Researcher: The site on this ArnR1-like winged helix-turn-helix domain-containing protein, from unclassified Methanothrix, poses a mixed chemical problem: positively charged arginines lie beside aromatic, aliphatic and small polar side chains. The binder is an antibody Fv, numbered sequentially along each chain.

Target: MTPEISLVNSGSRSKRRSEDVIVSQILGICTTGAGKTRILYQANLNSSRVNHFLEKLVKNGLVAETPRGARILYKTTHKGEELKERLDRLQNEMDELHTHLFKAEA

Starting design: VH: QITLKESGPTLVKPTQTLTLTCTFSGFSLSTGGIYVSWIRQPPGKALEWLASIPVYGQETNNPSLKSRLTVTKDTSKNQVVLTMTNMDPVDTATYYCARLDIDDEIDAAFIIWGQGTLVTVSS VL: DIQMTQSPSSLSTSVGDRVTITCRASQDIGDNLAWYQQKPGKAPKLLIYAASSLQSGVASRFSGSGSGTDFTFTISSLQPEDVATYFCQQGYSVHPTFGQGTKLEIK

Folding the sequences together gives this model.
Amino acid sequence: MTPEISLVNSGSRSKRRSEDVIVSQILGICTTGAGKTRILYQANLNSSRVNHFLEKLVKNGLVAETPRGARILYKTTHKGEELKERLDRLQNEMDELHTHLFKAEA
Amino acid sequence: QITLKESGPTLVKPTQTLTLTCTFSGFSLSTGGIYVSWIRQPPGKALEWLASIPVYGQETNNPSLKSRLTVTKDTSKNQVVLTMTNMDPVDTATYYCARLDIDDEIDAAFIIWGQGTLVTVSS
Amino acid sequence: DIQMTQSPSSLSTSVGDRVTITCRASQDIGDNLAWYQQKPGKAPKLLIYAASSLQSGVASRFSGSGSGTDFTFTISSLQPEDVATYFCQQGYSVHPTFGQGTKLEIK
Repeated sequence: MTPEISLVNSGSRSKRRSEDVIVSQILGICTTGAGKTRILYQANLNSSRVNHFLEKLVKNGLVAETPRGARILYKTTHKGEELKERLDRLQNEMDELHTHLFKAEA
Repeated sequence: QITLKESGPTLVKPTQTLTLTCTFSGFSLSTGGIYVSWIRQPPGKALEWLASIPVYGQETNNPSLKSRLTVTKDTSKNQVVLTMTNMDPVDTATYYCARLDIDDEIDAAFIIWGQGTLVTVSS
Repeated sequence: DIQMTQSPSSLSTSVGDRVTITCRASQDIGDNLAWYQQKPGKAPKLLIYAASSLQSGVASRFSGSGSGTDFTFTISSLQPEDVATYFCQQGYSVHPTFGQGTKLEIK
């Protein structure tokens, strides 16, 4: 069974996401390969922050750089896919725990 | 055929709120990498991007106008609505809606524009 | 925000001449630059995306080049119907910005 809830921080007033949520989002966007522009728009990050996360993800082997003409595509590696799955499962477990503790499920 | 058309009032008074509707056809916001955007152009002046809205995720707003702008969507009607509060004569401009495409070939470009609607803010 | 500066602000030249317009970005934007044509009273029309790629249905006399901060738009042989204002636009940030435009006229 695939988790229904991702690590995406939904609908809150502050709109600040944890770094784990941002990492999961970038890894998801890059599953089929993505240019920096698509990452910027889909993750809603400024260029400084995108560069910061991509640098770390590439350095740790979670995302690979693939040349395409004069551009670079960023593609999530197998290691990156495994990390994304772990982050998503953790977030789902936290959401399930929160539901048990705070919501009347009748 | 992809089309976009702006509708709404052409004359508003200072301090009033402007509401414009973009009605589009030939595409759906449900397609990833597509945004509907609002851009304005004061007479004889440069284009100014106001806001973009995707199917999922948050809209982005021009930071200089962020407190005055709201963009909402109704995907069942293929409509995007711009609301701009506290209008002033300096806001007199032609307002366009346009389709912004984001993908790895195009990068980010406004591929199709509506005809535009002139909004005059009279003092 | 990324500022886009065009040069010249206006240009008057003859049919058949080569036209060159430049656009400079305040920071490196790779090739994430588009060029638009806007005729009086009309909406802009996309001519070139990704700095050098010609949009479908656009005449081959239009071209673009450059990357990083310096970009060039060229009309190889000016035609009477090319009288318009031309704008560059960056899409590198989620806050797209436009150049101030270059008004092109025929002598």

How do the two meet?

Modeller: All structures and effects here come from computation, not experiment. Heavy-chain CDR-H3 lies against target T37, R38 and Y41 on a helix and reaches R68, R71 and L73 on the strands. Light-chain CDR-L1 also meets target T37 and R71, while CDR-L3 and heavy-chain Y35 gather around target Y41. Each candidate is built on and compared with the template, the best design so far.

Researcher: What does heavy-chain D103->Y do?

Modeller: The predicted effect is negative. This CDR-H3 aspartate only grazes target R38, and the tyrosine cannot be placed reliably. Losing a negative charge near arginine or adding bulk may matter, but the contacts do not settle it.

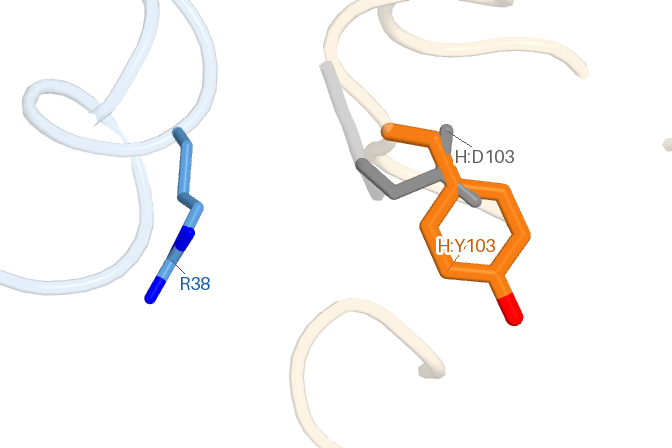
Heavy-chain D103->Y beside target R38, with the old side chain gray, the new one orange and the target blue. Dashes in these pictures mark polar contacts in a single prediction; only those that persist from model to model count as bonds in the text.

Researcher: And its neighbour, heavy-chain D104->H?

Modeller: That candidate is predicted to bind worse. The aspartate forms a salt bridge with target R38, hydrogen-bonds to the G35 backbone and rests against A34 and L73, while its own backbone bonds to target R68 and R71. Histidine has no dependable modelled position. Being larger and mostly neutral, it probably cannot reproduce that network.

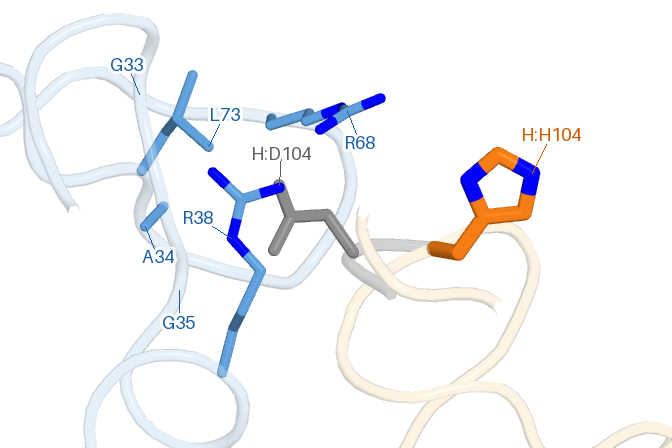
Heavy-chain D104->H with target G33, A34, G35, R38, R68 and L73.

Researcher: How does light-chain A50->E fare?

Modeller: It is predicted to bind worse. The CDR-L2 alanine just brushes target R71. Glutamate could in principle pair with that arginine, but its placement is unresolved. A nearby opposite charge is apparently not enough.

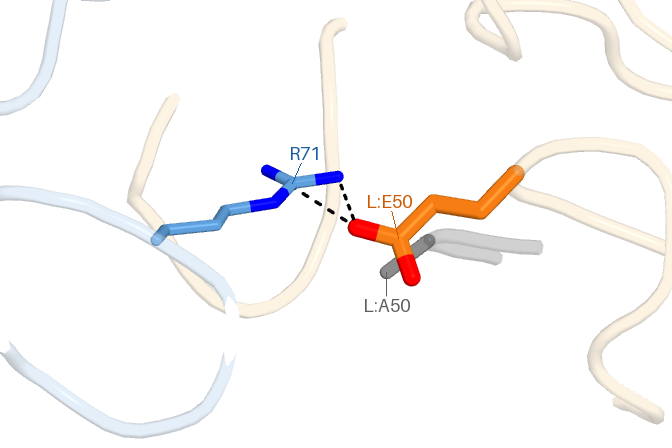
Light-chain A50->E near target R71.

Researcher: What about light-chain N32->D?

Modeller: Its predicted effect is negative. The CDR-L1 asparagine hydrogen-bonds to target T37. Aspartate has a similar shape but adds charge and lacks the amide's hydrogen-bond donor. Either difference could be responsible, as the new geometry is uncertain.

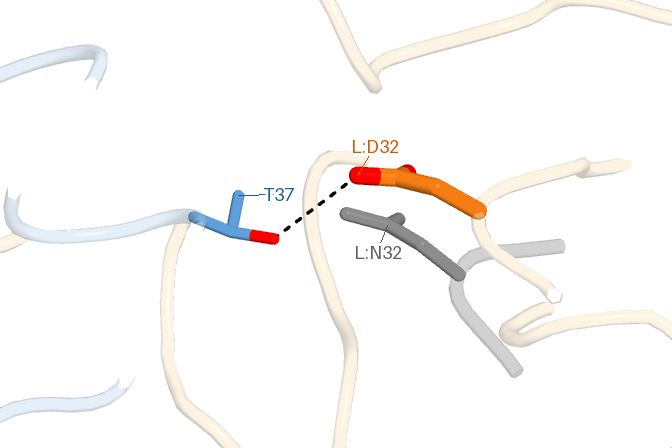
Light-chain N32->D beside target T37.

Researcher: What happens with light-chain Y92->S?

Modeller: This candidate is predicted to bind better and becomes the template. The CDR-L3 tyrosine lies against target K36 and S47, whereas the serine hydrogen-bonds to S47 through its backbone. Heavy-chain D107 also gains packing against target T37, so removing the ring may let neighbouring loops settle more comfortably.

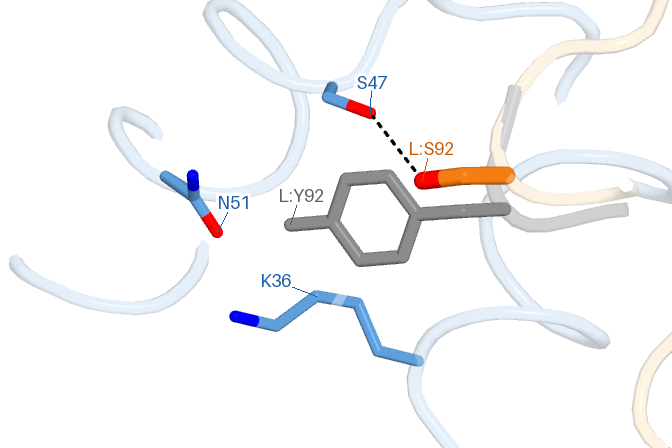
Light-chain Y92->S with target K36, S47 and N51.

Researcher: And heavy-chain I102->W?

Modeller: The predicted effect is negative. The isoleucine in CDR-H3 fits against T37, R38 and Y41 on the target helix. No trustworthy arrangement emerges for tryptophan, whose double ring is plausibly too large for that space.

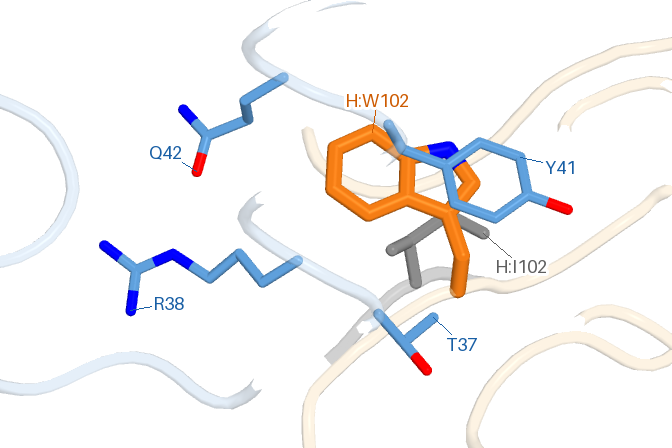
Heavy-chain I102->W with target T37, R38, Y41 and Q42.

Researcher: What comes of light-chain G91->S?

Modeller: Binding is predicted to be worse. Glycine and serine at this CDR-L3 position both make only marginal contact with target T37 and Y41, so the contacts do not explain it. The loop may need a backbone shape that glycine adopts more easily.

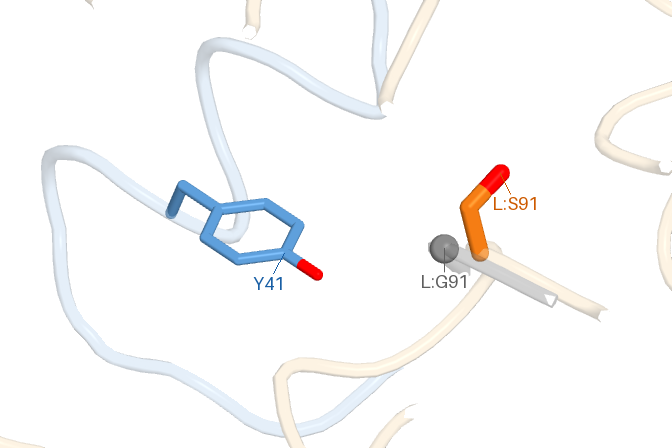
Light-chain G91->S near target Y41.

Researcher: How about light-chain S92->Y together with light-chain V94->P?

Modeller: The pair has a negative predicted effect. In the template, the serine's backbone bonds to target S47 and the valine leans on target L40 and Y41. Neither new residue is placed with confidence. Restoring tyrosine undoes a favorable replacement, so the proline cannot be assigned blame of its own, although it would restrict the loop's backbone.

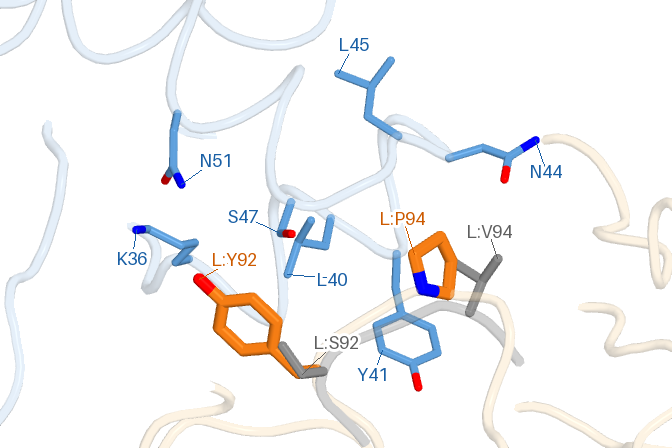
Light-chain S92->Y and V94->P with target residues including K36, L40, Y41 and S47.

Researcher: What does heavy-chain D107->L give?

Modeller: A positive predicted effect, and leucine enters the template. The CDR-H3 aspartate hydrogen-bonds to and lies against target T37 and forms a salt bridge with R71. Leucine simply packs against both, and the backbone bond from light-chain S92 to target S47 also disappears. One reading is that stripping water from the aspartate costs more than its bonds repay, while leucine suits the methyl of threonine and the hydrocarbon stem of arginine.

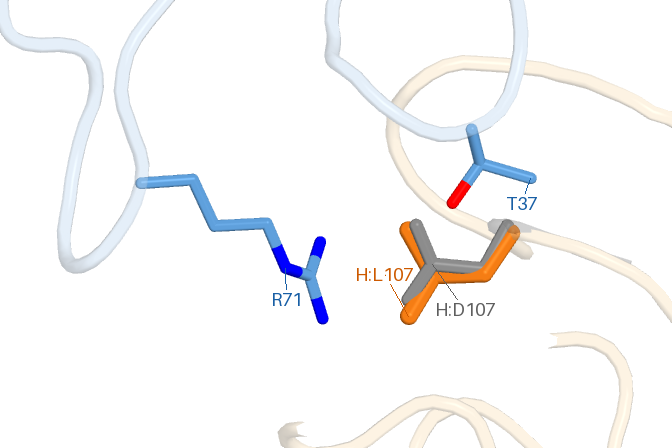
Heavy-chain D107->L with target T37 and R71.

Researcher: And heavy-chain I102->V with heavy-chain E105->D?

Modeller: Together they are predicted to bind better, and both are carried forward. Each side chain loses one carbon. Valine keeps the packing against target T37 and Y41 but gives up R38. The glutamate's backbone bond to target R71 gives way to a salt bridge between aspartate and target R68. That new charge pair may help, but neither replacement is assessed alone.

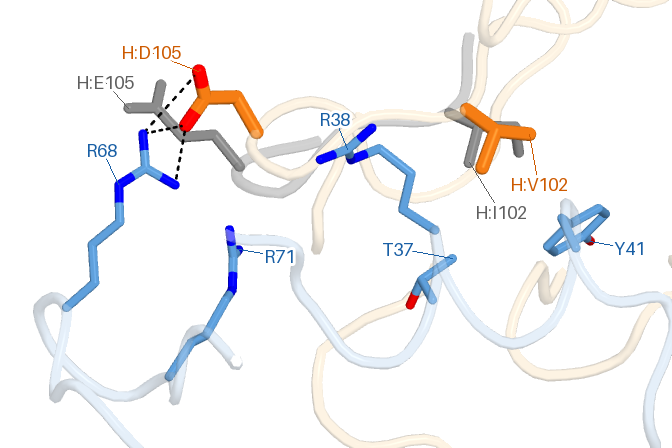
Heavy-chain I102->V and E105->D with target T37, R38, Y41, R68 and R71.

Researcher: What about heavy-chain L107->Y with light-chain S93->R?

Modeller: That candidate is predicted to bind far worse. The leucine rests on target R71, and the CDR-L3 serine's backbone bonds to target Y41. Where the new side chains would sit is unclear. Both add bulk, and arginine brings positive charge toward an arginine-rich site, so either or both could be at fault.

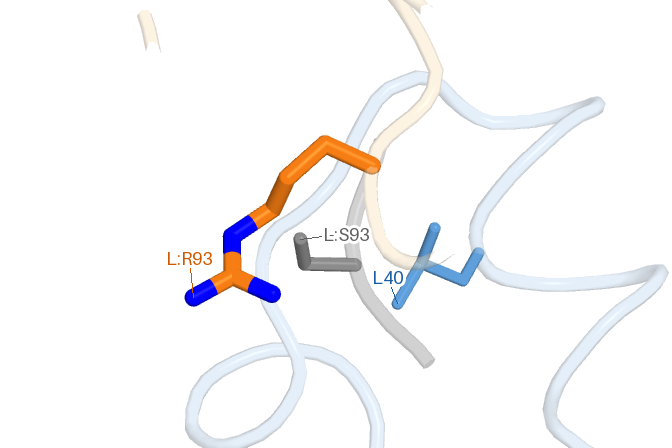
Light-chain S93->R near target L40.

Researcher: How does heavy-chain L107->D do in the current template?

Modeller: The predicted effect is negative, so leucine stays. In place of leucine's packing against target R71, aspartate recovers its salt bridge there, plus its hydrogen bond and packing with target T37. The preference for leucine thus holds in both backgrounds: more contacts need not mean better predicted binding.

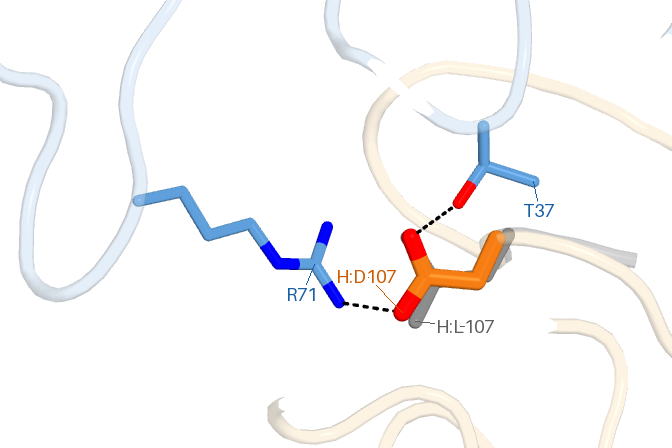
Heavy-chain L107->D with target T37 and R71.

Researcher: And heavy-chain D104->S combined with heavy-chain L107->T?

Modeller: The predicted effect is strongly negative. Serine loses the aspartate's contacts with target A34, G35, R38 and L73 and scarcely reaches R71. Threonine gives up leucine's packing against target R71 and only skims T37. Heavy-chain V102 picks up contact with target R38, which does not compensate. CDR-H3 seems to lose much of its grip, though the replacements' shares cannot be separated.

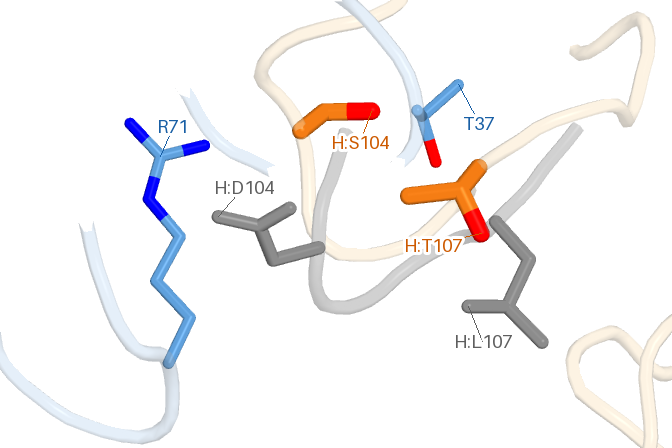
Heavy-chain D104->S and L107->T with target T37 and R71, the old binder laid onto the new pose.

Researcher: What follows from heavy-chain Y35->M with heavy-chain L107->N?

Modeller: It is predicted to bind worse. Methionine in CDR-H1 still lies against target Y41, as the tyrosine does. Asparagine trades leucine's contact with target R71 for packing and a hydrogen bond at T37. A penalty for polarity there would agree with the aspartate result, but the lost aromatic ring may also count.

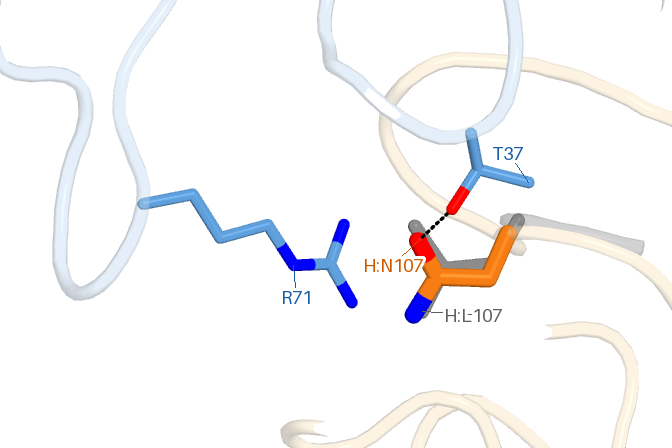
Heavy-chain L107->N with target T37 and R71.

Researcher: How about heavy-chain E59->W with light-chain S92->W?

Modeller: Their joint predicted effect is negative. The CDR-H2 glutamate forms a salt bridge with R13 in a target loop, while tryptophan there finds no lasting contact. Light-chain S92 hardly meets target L40 in this template, whereas its tryptophan spreads over K36, L40 and S47, and light-chain Q27 gains a hydrogen bond to target S47. The lost salt bridge may outweigh these gains, or a ring at light-chain position 92 may again be unfavorable.

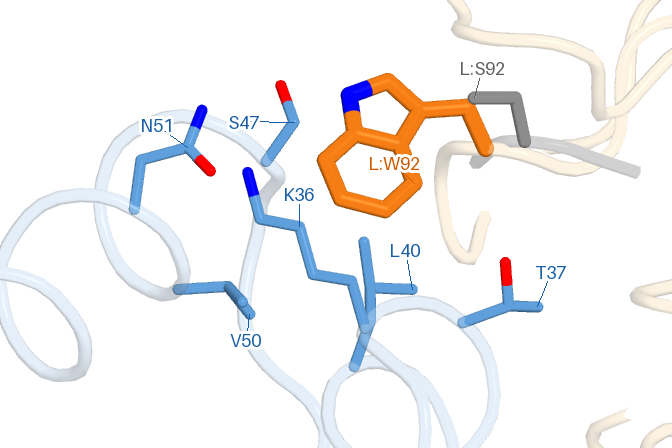
Light-chain S92->W with target residues including K36, L40 and S47.

Researcher: And heavy-chain A108->Y?

Modeller: Predicted binding is far worse. This CDR-H3 alanine sets its methyl against target Y41, a ring that several binder residues surround. The new tyrosine cannot be positioned with any certainty, so crowding is a plausible but inferred cause.

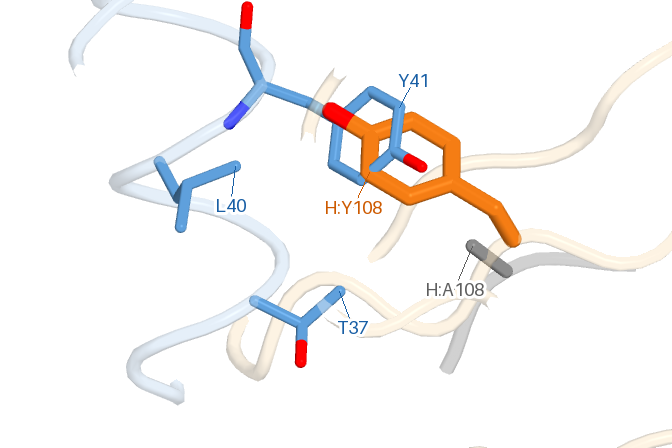
Heavy-chain A108->Y with target T37, L40 and Y41, the variant laid onto the earlier design's pose.

Researcher: Which candidate ranks highest overall?

Modeller: The one carrying light-chain Y92->S and heavy-chain I102->V, E105->D and D107->L. It is predicted to bind far better than the starting design, with moderate confidence in its modelled interface.

Its sequence: VH: QITLKESGPTLVKPTQTLTLTCTFSGFSLSTGGIYVSWIRQPPGKALEWLASIPVYGQETNNPSLKSRLTVTKDTSKNQVVLTMTNMDPVDTATYYCARLDVDDDILAAFIIWGQGTLVTVSS VL: DIQMTQSPSSLSTSVGDRVTITCRASQDIGDNLAWYQQKPGKAPKLLIYAASSLQSGVASRFSGSGSGTDFTFTISSLQPEDVATYFCQQGSSVHPTFGQGTKLEIK

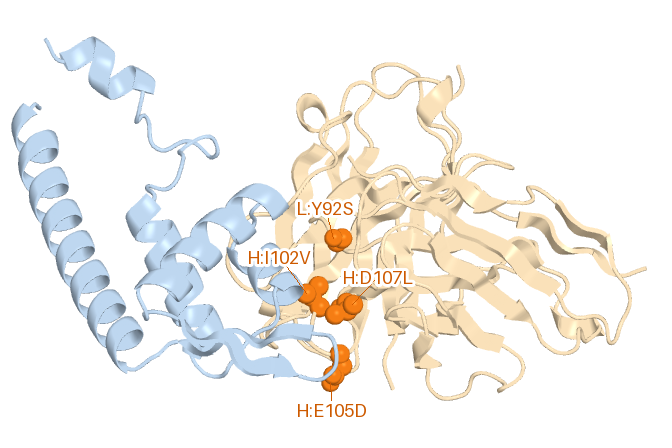
The whole final complex, with the target pale blue, the binder pale orange and side chains that differ from the start as orange spheres.

Researcher: What does this target want from a binder?

Modeller: The predictions favor acids at particular places opposite its arginines: heavy-chain D104 at target R38, heavy-chain D105 at R68, heavy-chain E59 at R13 and light-chain D31 at R71, though that last acid is never varied. They also favor a close fit around target Y41, supplied by heavy-chain Y35, compact heavy-chain V102 and A108, light-chain V94, and the backbones of light-chain G91 and S93. Light-chain N32 offers target T37 a neutral amide, heavy-chain position 107 does best with aliphatic leucine, and light-chain position 92 with small serine.

They argue against large rings at heavy-chain positions 102, 103 and 108, and against replacing heavy-chain D104 or light-chain G91. Nor do they reward negative charge everywhere: acids at light-chain positions 32 and 50 and heavy-chain position 107 are all predicted to bind worse, in the last case despite a salt bridge.